# Substitutions in a minibinder against a Bacillus PAS fold-4 protein

The target was a PAS fold-4 domain-containing protein from Bacillus, possibly a single domain of the full protein. Its site was largely helical, with leucines and aromatic side chains alongside several acidic residues.

Target sequence: MKLVLGSLLEELLKDYEKYHSSMYFMFKKTEEHYVFTDVNQALLQAVNQQRADFVGQTIDTAIHLGNEATRTKLKTIYPLVWSGKKAIFYCFPDRNVDIFIITYLEPEYEKGEVIQVRGRCASFNKNEFQDTLQHLEDFVTFEMLPE

Starting minibinder, 67 residues: SLEELLKAYKDEAKEIKKRADEGENLDEVAKQRIRLLLKLITVVAENPKLNEDTEKIIEEIIDYLRN

Predicted starting complex, target first:
């Protein structure tokens, strides 16, 4: 199990990025909260947001997150990734109802310590994945543990 | 059963590779690969403890999709 989900995610992201601009964001832990530090234009366009809605915001202040269920989920996920784990989650941006987004979170290290987290994203049309969406809504979960 | 589902996905991966090898439209083949990968991710996320037999089937599917 340990490497299977990560392998699937890498394959998905590789295939996605062959035909679409890569989408990413970054965050880091500052004192007692997680702050979004970067986002690229492709992701901003997909979620119909501005950079200021993202960078500098925390889980509680970021309007791009849309709802309390997502904020609660990220408050569990972000500390785990900061501890060195990898995670996957799904989100449904309220400013673009035609898509859902899969995010793969990976810690980035400097001198053996996590210094930031990168989120690589792929967006998909809901209509093309209706059966998959049913499972996501019923069993929305996250998380892949690192080695 | 989960194993039966994964074997069906393996057959799907073989068909996608066959279509790619036959020179089918790259855009359509890429969509089929992405759809299959997303279905697999959903199954794995819903089943956090897979046995060795099912993990092997998933690895075989990945090998088909890589090549």
């Amino acid at each position: 199990m340990k490497l299977v989900l990560g392998s699937l995610l890498e394959e998905l992201l590789k295939d996605y990025e062959k035909y679409h601009s890569s989408m990413y964001f970054m965050f880091k832990k500052t004192e007692e909260h997680y702050v979004f530090t970067d986002v690229n234009q492709a992701l901003l366009q997909a979620v119909n947001q501005q950079r200021a809605d993202f960078v500098g915001q925390t889980i509680d202040t970021a309007i791009h997150l849309g709802n309390e269920a997502t904020r609660t989920k990220l408050k569990t996920i972000y500390p785990l990734v900061w501890s060195g784990k990898k995670a996957i989650f799904y989100c449904f941006p309220d400013r673009n109802v035609d898509i859902f987004i899969i995010t793969y979170l990976e810690p980035e290290y400097e001198k053996g310590e996590v210094i930031q987290v990168r989120g690589r994203c792929a967006s998909f049309n809901k209509n093309e994945f209706q059966d998959t969406l049913q499972h996501l809504e019923d069993f929305v979960t996250f998380e892949m543990l690192p080695e | 059963s989960l194993e039966e589902l994964l074997k069906a996905y393996k057959d799907e991966a073989k068909e996608i590779k066959k279509r790619a090898d036959e020179g089918e439209n790259l855009d359509e083949v890429a969509k089929q690969r992405i759809r299959l990968l997303l279905k697999l991710i959903t199954v794995v996320a819903e089943n956090p403890k897979l046995n060795e037999d099912t993990e092997k089937i998933i690895e075989e599917i990945i090998d088909y999709l890589r090549n």

Every structure here was computed, and each change in binding was a model's assessment of the interface, with nothing measured.

At the start, the binder's second helix laid Ile34, Leu37, Leu38, Leu40, Ile41 and Val44 along a nonpolar surface that included target Leu8, Leu12 and Phe129. The third helix added Ile58 and Ile62, while binder Arg33 and Arg66 formed salt bridges with target Asp15 and Glu11, respectively.

## Candidate 1: R66N

The R66N form of the binder was predicted to grip the target about as tightly as the starting design. Arg66, on the third helix, had paired with target Glu11, which the shorter, neutral asparagine hardly reached. Binder Ile58 also lost contact with target Val4 and Leu8. The salt bridge appeared dispensable in this pose, and the starting sequence remained the working design.

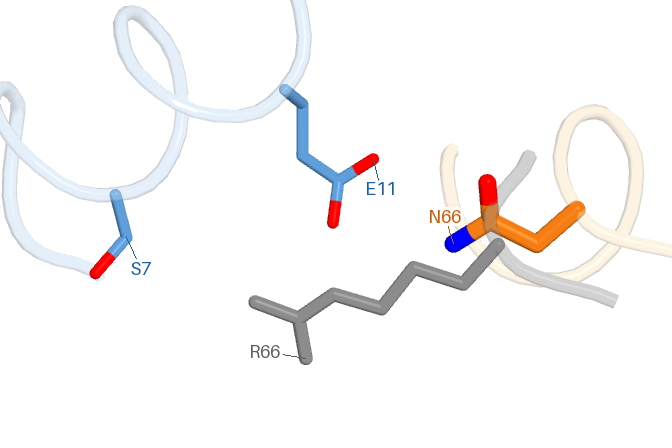
R66N beside target Ser7 and Glu11, with the old side chain gray, the new one orange and target residues blue. In every panel, a dashed line is a polar contact in that particular model; only those that persist from model to model count as bonds in the text.

## Candidate 2: T42G

It seemed that T42G left predicted affinity about where it was. Thr42, on the second helix, had rested against target His135, whereas glycine only brushed target Leu136. Binder Ile41 also parted from target Leu9. These losses apparently cost little here, but the substitution was not kept.

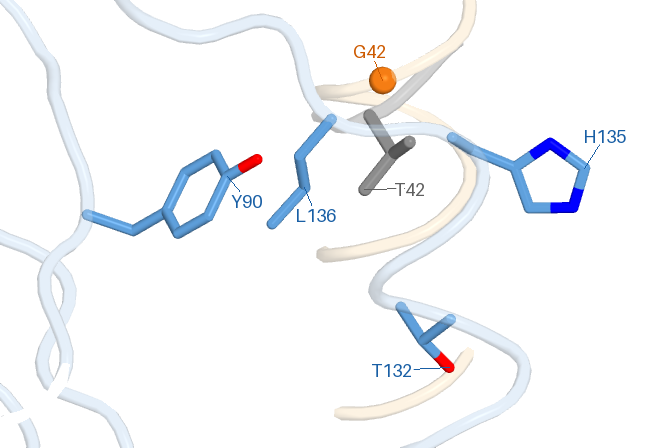
T42G with target Tyr90, Thr132, His135 and Leu136.

## Candidate 3: E59D

Here E59D was examined, and predicted binding was greatly enhanced by it. Glu59, on the third helix, had no stable partner on the target, and aspartate, with the same charge and one methylene fewer, only grazed target Met1.

The pose shifted, however. Binder Lys31 gained contact with target Tyr16 and Phe124, and binder Arg33 with target Leu12. Binder Leu37, Leu38 and Leu40 left target Glu11, Thr132 and Leu8, respectively. The gain may have come from this new seating, although the contacts of residue 59 did not explain the movement. E59D was carried into the working design.

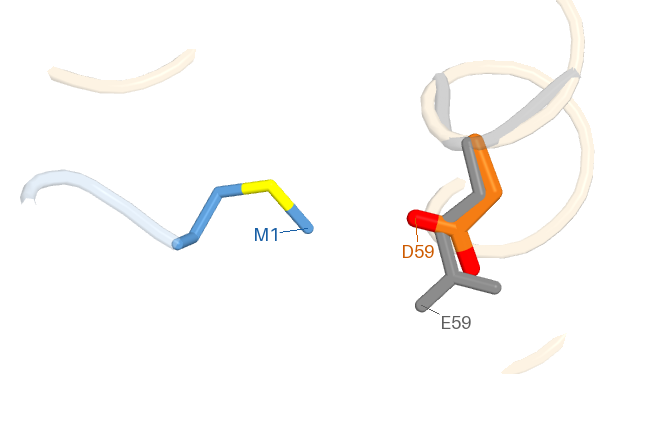
E59D near target Met1, with the old binder laid onto the new pose.

## Candidate 4: I34L

When I34L was introduced, the modelled complex was far weaker. In the working design, second-helix Ile34 sat among target Leu12, Leu13, Tyr16 and Phe124. Leucine made no lasting contact, and the binder took a different pose. Since the two side chains are isomers, this patch probably depended on isoleucine's shape as well as its nonpolar character. Ile34 was retained.

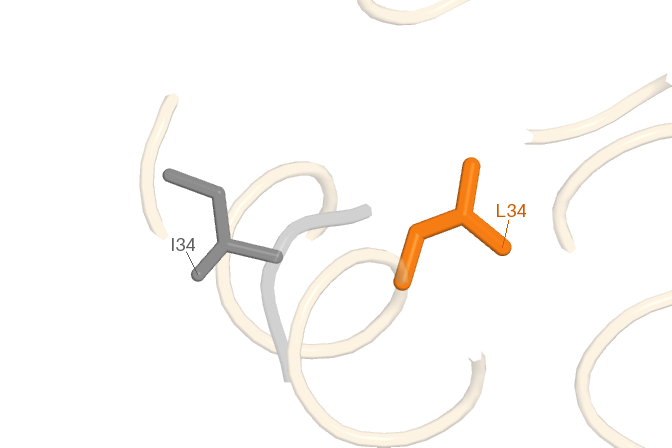
I34L, with the old binder superimposed on the new pose.

## Candidate 5: T42G

The T42G form, now made alongside E59D, was predicted to grip the target far less tightly. Locally, a faint contact with target His135 merely gave way to a faint one with target Leu136. Yet the pose shifted, and binder Lys31 and Arg33 lost the contacts gained with E59D.

The same substitution had been neutral in the starting design, so its effect depended on the background. Glycine makes helices more flexible, which the newer seating may have tolerated less well. Thr42 stayed.

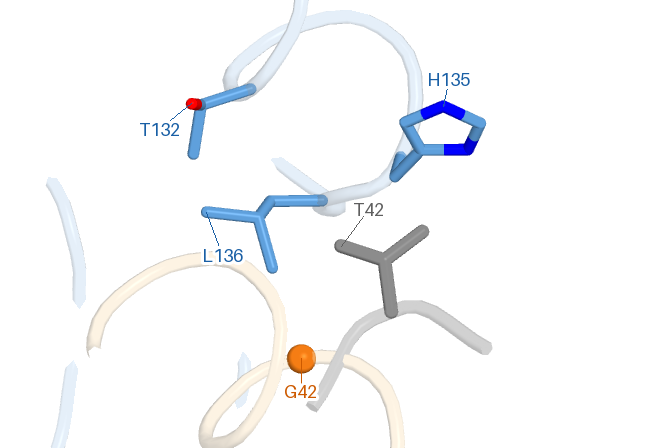
T42G with target Thr132, His135 and Leu136.

## Candidate 6: L26V

L26V appeared to leave computed affinity much lower. Leu26, on the second helix, had leaned on target Tyr19, while the shorter valine found no consistent partner. The binder shifted, again separating its Lys31 from target Tyr16 and Phe124 and its Arg33 from target Leu12. Reaching the tyrosine ring plausibly helped hold this end of the helix in place, and leucine was kept.

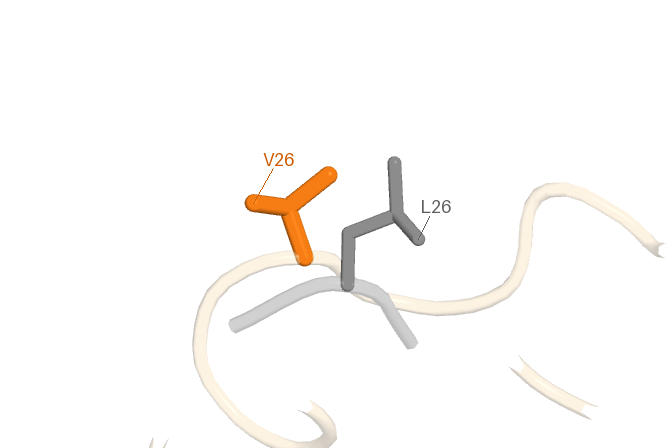
L26V, with the old binder overlaid on the new pose.

## Candidate 7: A30T

A30T was examined next, and predicted binding was sharply diminished. Ala30, on the second helix, had lain in light contact with target Asp15, Tyr16 and Tyr19. The threonine variant could not be placed reliably, so its contacts were unknown. A larger, polar, beta-branched residue may have crowded this close approach or suited the helix poorly. The working design was unchanged.

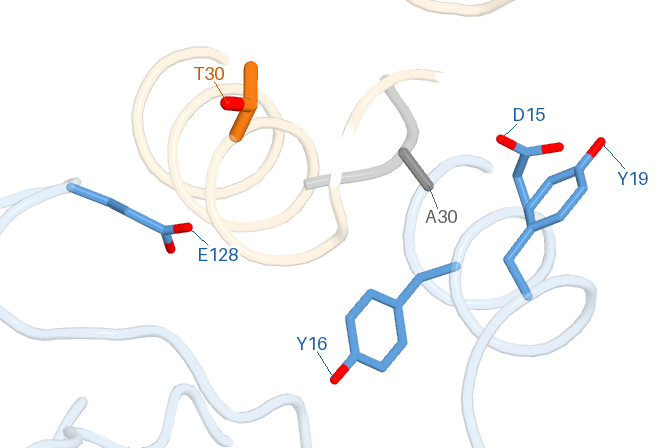
A30T laid onto the earlier pose, with target Asp15, Tyr16, Tyr19 and Glu128.

## Candidate 8: I41L

With I41L introduced, the complex was predicted to be much weaker. Ile41, farther along the second helix, had nestled against target Leu5 and Val140. No trustworthy arrangement emerged for the leucine variant, leaving no new contacts to explain the result. Moving the side chain's branch point may have spoiled a close nonpolar fit, and isoleucine was retained.

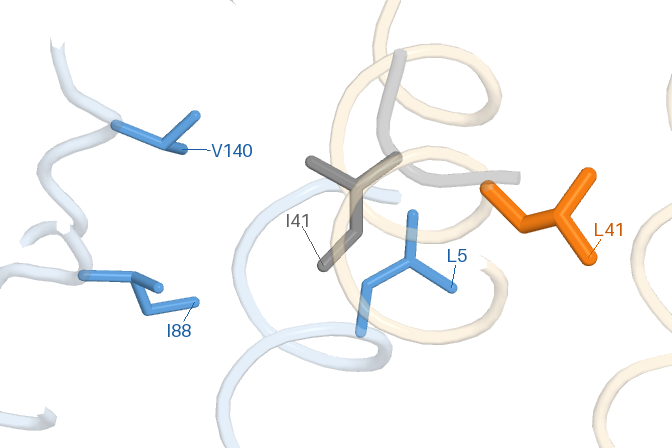
I41L laid onto the earlier pose, with target Leu5, Ile88 and Val140.

## Candidate 9: I34G

The I34G form gripped the target far less tightly in the prediction. Isoleucine's packing against target Leu12, Leu13, Tyr16 and Phe124 was replaced by glancing contacts with target Leu12, Asp15 and Phe129. The pose moved, and binder Lys31 and Arg33 lost their hold on the same patch. Removing the side chain probably left this hydrophobic surface poorly filled. The candidate was set aside.

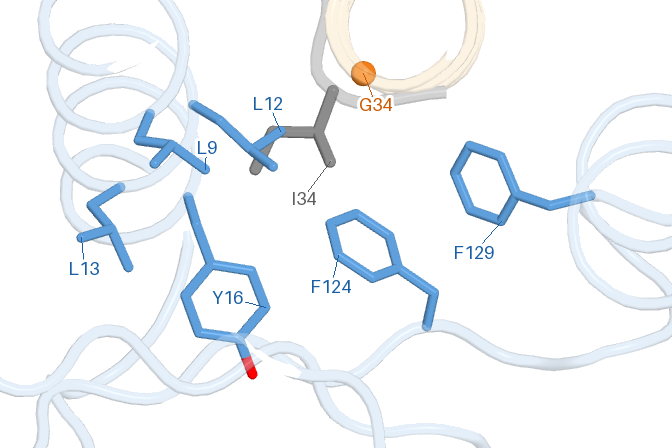
I34G among target Leu9, Leu12, Leu13, Tyr16, Phe124 and Phe129.

## Candidate 10: L26F

It seemed that L26F left expected affinity essentially where it was. Phenylalanine lay against target Tyr19, as leucine had. Taken with the valine result, this suggested that binder position 26 needed enough nonpolar reach to meet the ring, with no evident bonus for being aromatic. The working design kept Leu26.

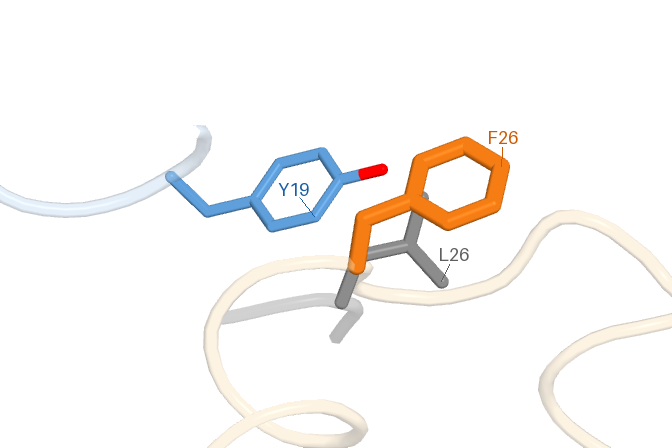
L26F beside target Tyr19.

## Candidate 11: R35V

Here R35V was examined, and modelled binding was largely unaffected. Arg35, on the second helix, had hydrogen-bonded to the backbone of target Glu128 and lain against target Phe129. Valine gave up the hydrogen bond but contacted both Phe129 and Phe124 of the target. The added nonpolar contact may have offset the lost polar one. The substitution was not adopted.

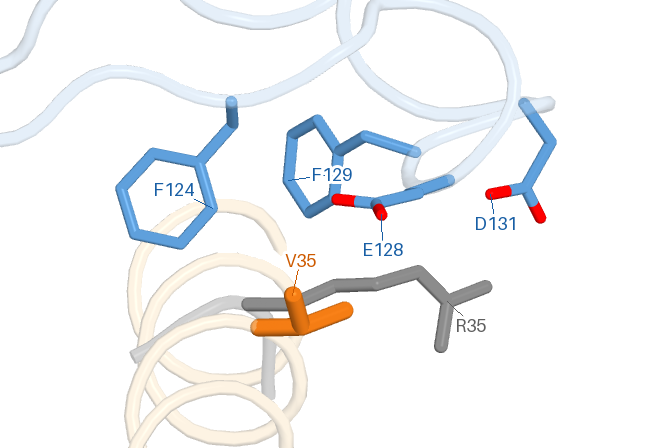
R35V with target Phe124, Glu128, Phe129 and Asp131.

## Candidate 12: I34Y

When I34Y was introduced, the predicted complex was weaker. Tyrosine still met target Leu12, Tyr16 and Phe124, but exchanged target Leu13 for Asp15 and His20. The pose shifted, costing binder Lys31 and Arg33 their packing on this patch. The large ring apparently preserved part of isoleucine's role, consistent with a smaller loss than for leucine or glycine. Ile34 remained.

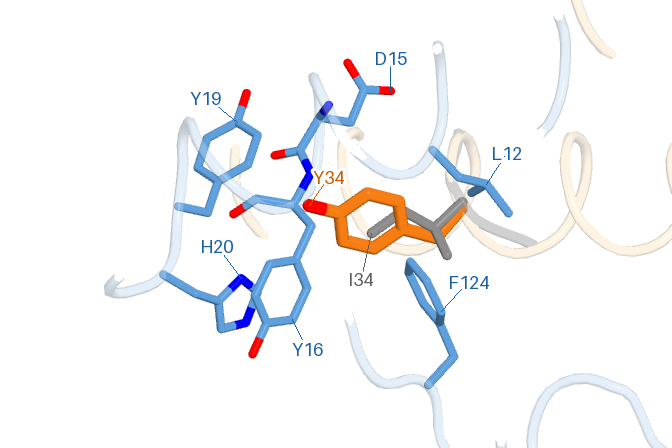
I34Y with target Leu12, Asp15, Tyr16, Tyr19, His20 and Phe124, the old binder laid onto the new pose.

## Candidate 13: L38Y

The L38Y form was computed to hold the target much less tightly. Leu38, on the second helix, had fitted against target Ile102 and Phe129. Tyrosine kept Phe129, met target Leu12 and Glu128, and made a backbone hydrogen bond with target Thr132. Meanwhile the binder shifted, its Leu26 leaving target Tyr19 and its Lys31 leaving target Tyr16 and Phe124. The bulkier, more polar side chain probably did not fit the existing seating, and it was dropped.

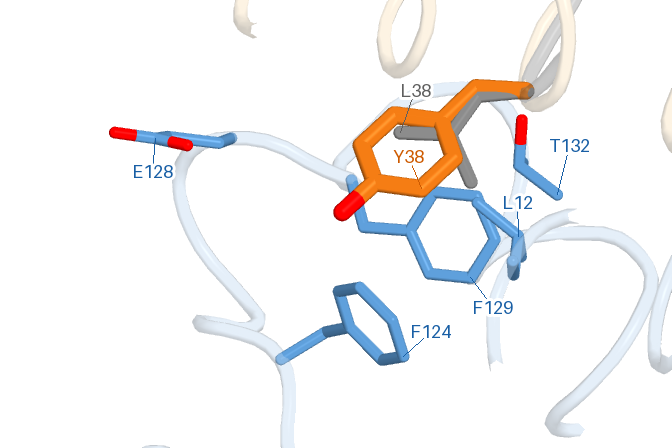
L38Y with target Leu12, Phe124, Glu128, Phe129 and Thr132, the old binder laid onto the new pose.

## Candidate 14: L37A

L37A appeared to leave predicted affinity higher. Leu37, on the second helix, had pressed against target Leu8, Leu9 and Leu12, whereas alanine only skimmed Leu8 and Leu12. Binder Lys31 gained target Phe129 and binder Ile41 gained target Leu9, although binder Ile62 lost target Val4. A small, helix-favoring residue may have let its neighbors settle more snugly. L37A joined E59D in the working design.

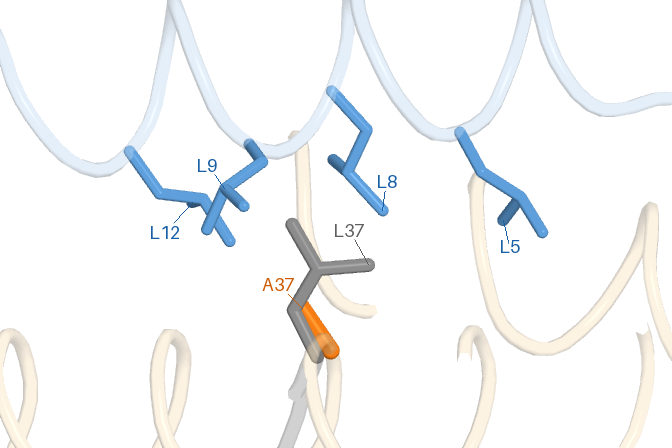
L37A facing target Leu5, Leu8, Leu9 and Leu12.

## Candidate 15: R35K

R35K was examined, and computed binding was diminished by it. Lysine preserved the positive charge and the contact with target Phe129, but lost arginine's hydrogen bond to the backbone of target Glu128. Binder Lys31 also lost Phe129. Unlike valine in the earlier background, lysine gained no contact with target Phe124, which may explain why the loss went uncompensated. Arg35 was kept.

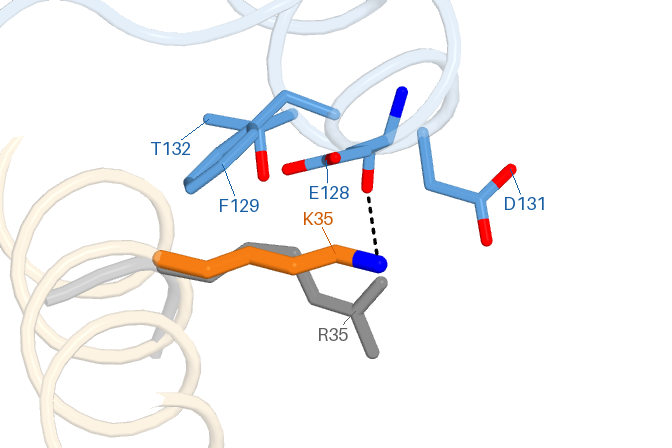
R35K with target Glu128, Phe129, Asp131 and Thr132.

## Candidate 16: I58F

Once I58F was introduced, the modelled complex was weaker. Ile58, on the third helix, had contacted target Met1, and phenylalanine reached target Leu5 as well. Binder Ile62 regained target Val4, and binder Arg66 hydrogen-bonded to target Ser7. However, binder Lys31, Leu38 and Ile41 lost target Phe129, Tyr90 and Leu9, respectively. The third helix seemed to gain at the expense of more valuable second-helix packing, and the substitution was not kept.

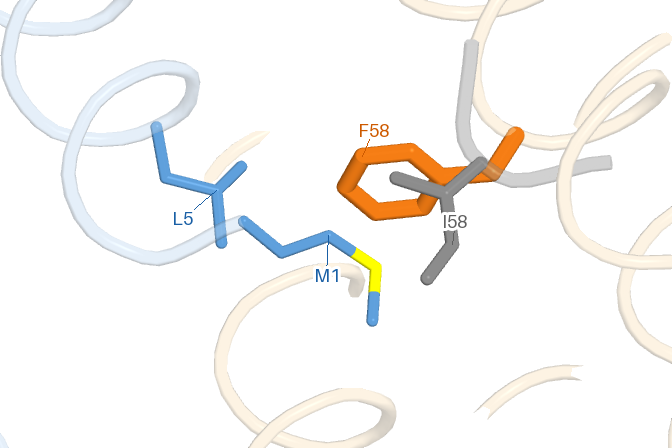
I58F beside target Met1 and Leu5.

## The resulting design and the target's preferences

The best design carried E59D and L37A. It was predicted to bind far better than the start, with a confidently modelled interface.

Final sequence: SLEELLKAYKDEAKEIKKRADEGENLDEVAKQRIRLALKLITVVAENPKLNEDTEKIIDEIIDYLRN

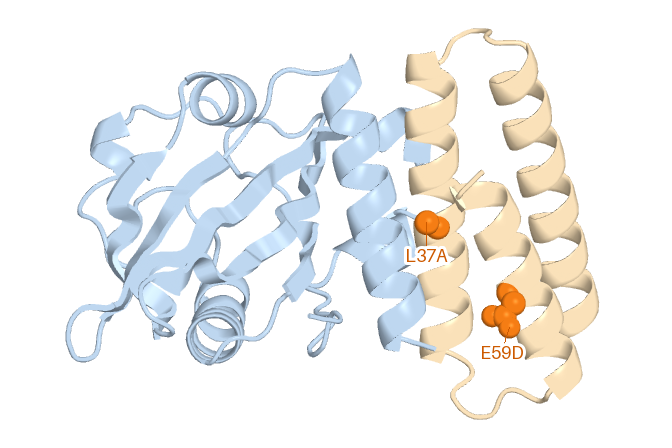
The whole final complex, with the target pale blue, the binder pale orange and the E59D and L37A side chains as orange spheres.

The predictions favored an interface carried by the binder's second helix. Its core was Ile34 against target Leu12, Leu13, Tyr16 and Phe124; Leu38 against a patch including target Tyr90, Phe100, Ile102 and Phe129; and Ile41 against target Leu5, Leu9 and Phe142.

Around that core, they favored alanine at binder positions 30 and 37, leucine or phenylalanine at 26 to reach target Tyr19, and threonine over glycine at 42 once Asp59 was present. Position 35 suited arginine, with its hydrogen bond to the target backbone, though valine did about as well where tested. Aspartate at 59 was favored, apparently indirectly, along with a pose that set binder Lys31 against target Tyr16 and Phe124.

The predictions argued against swapping isoleucine for leucine at binder positions 34 or 41, shortening 26 or 34, and placing threonine at 30 or lysine at 35. The aromatic residues tried at 34, 38 and 58 were also disfavored: each made new contacts while existing packing along the second helix was lost.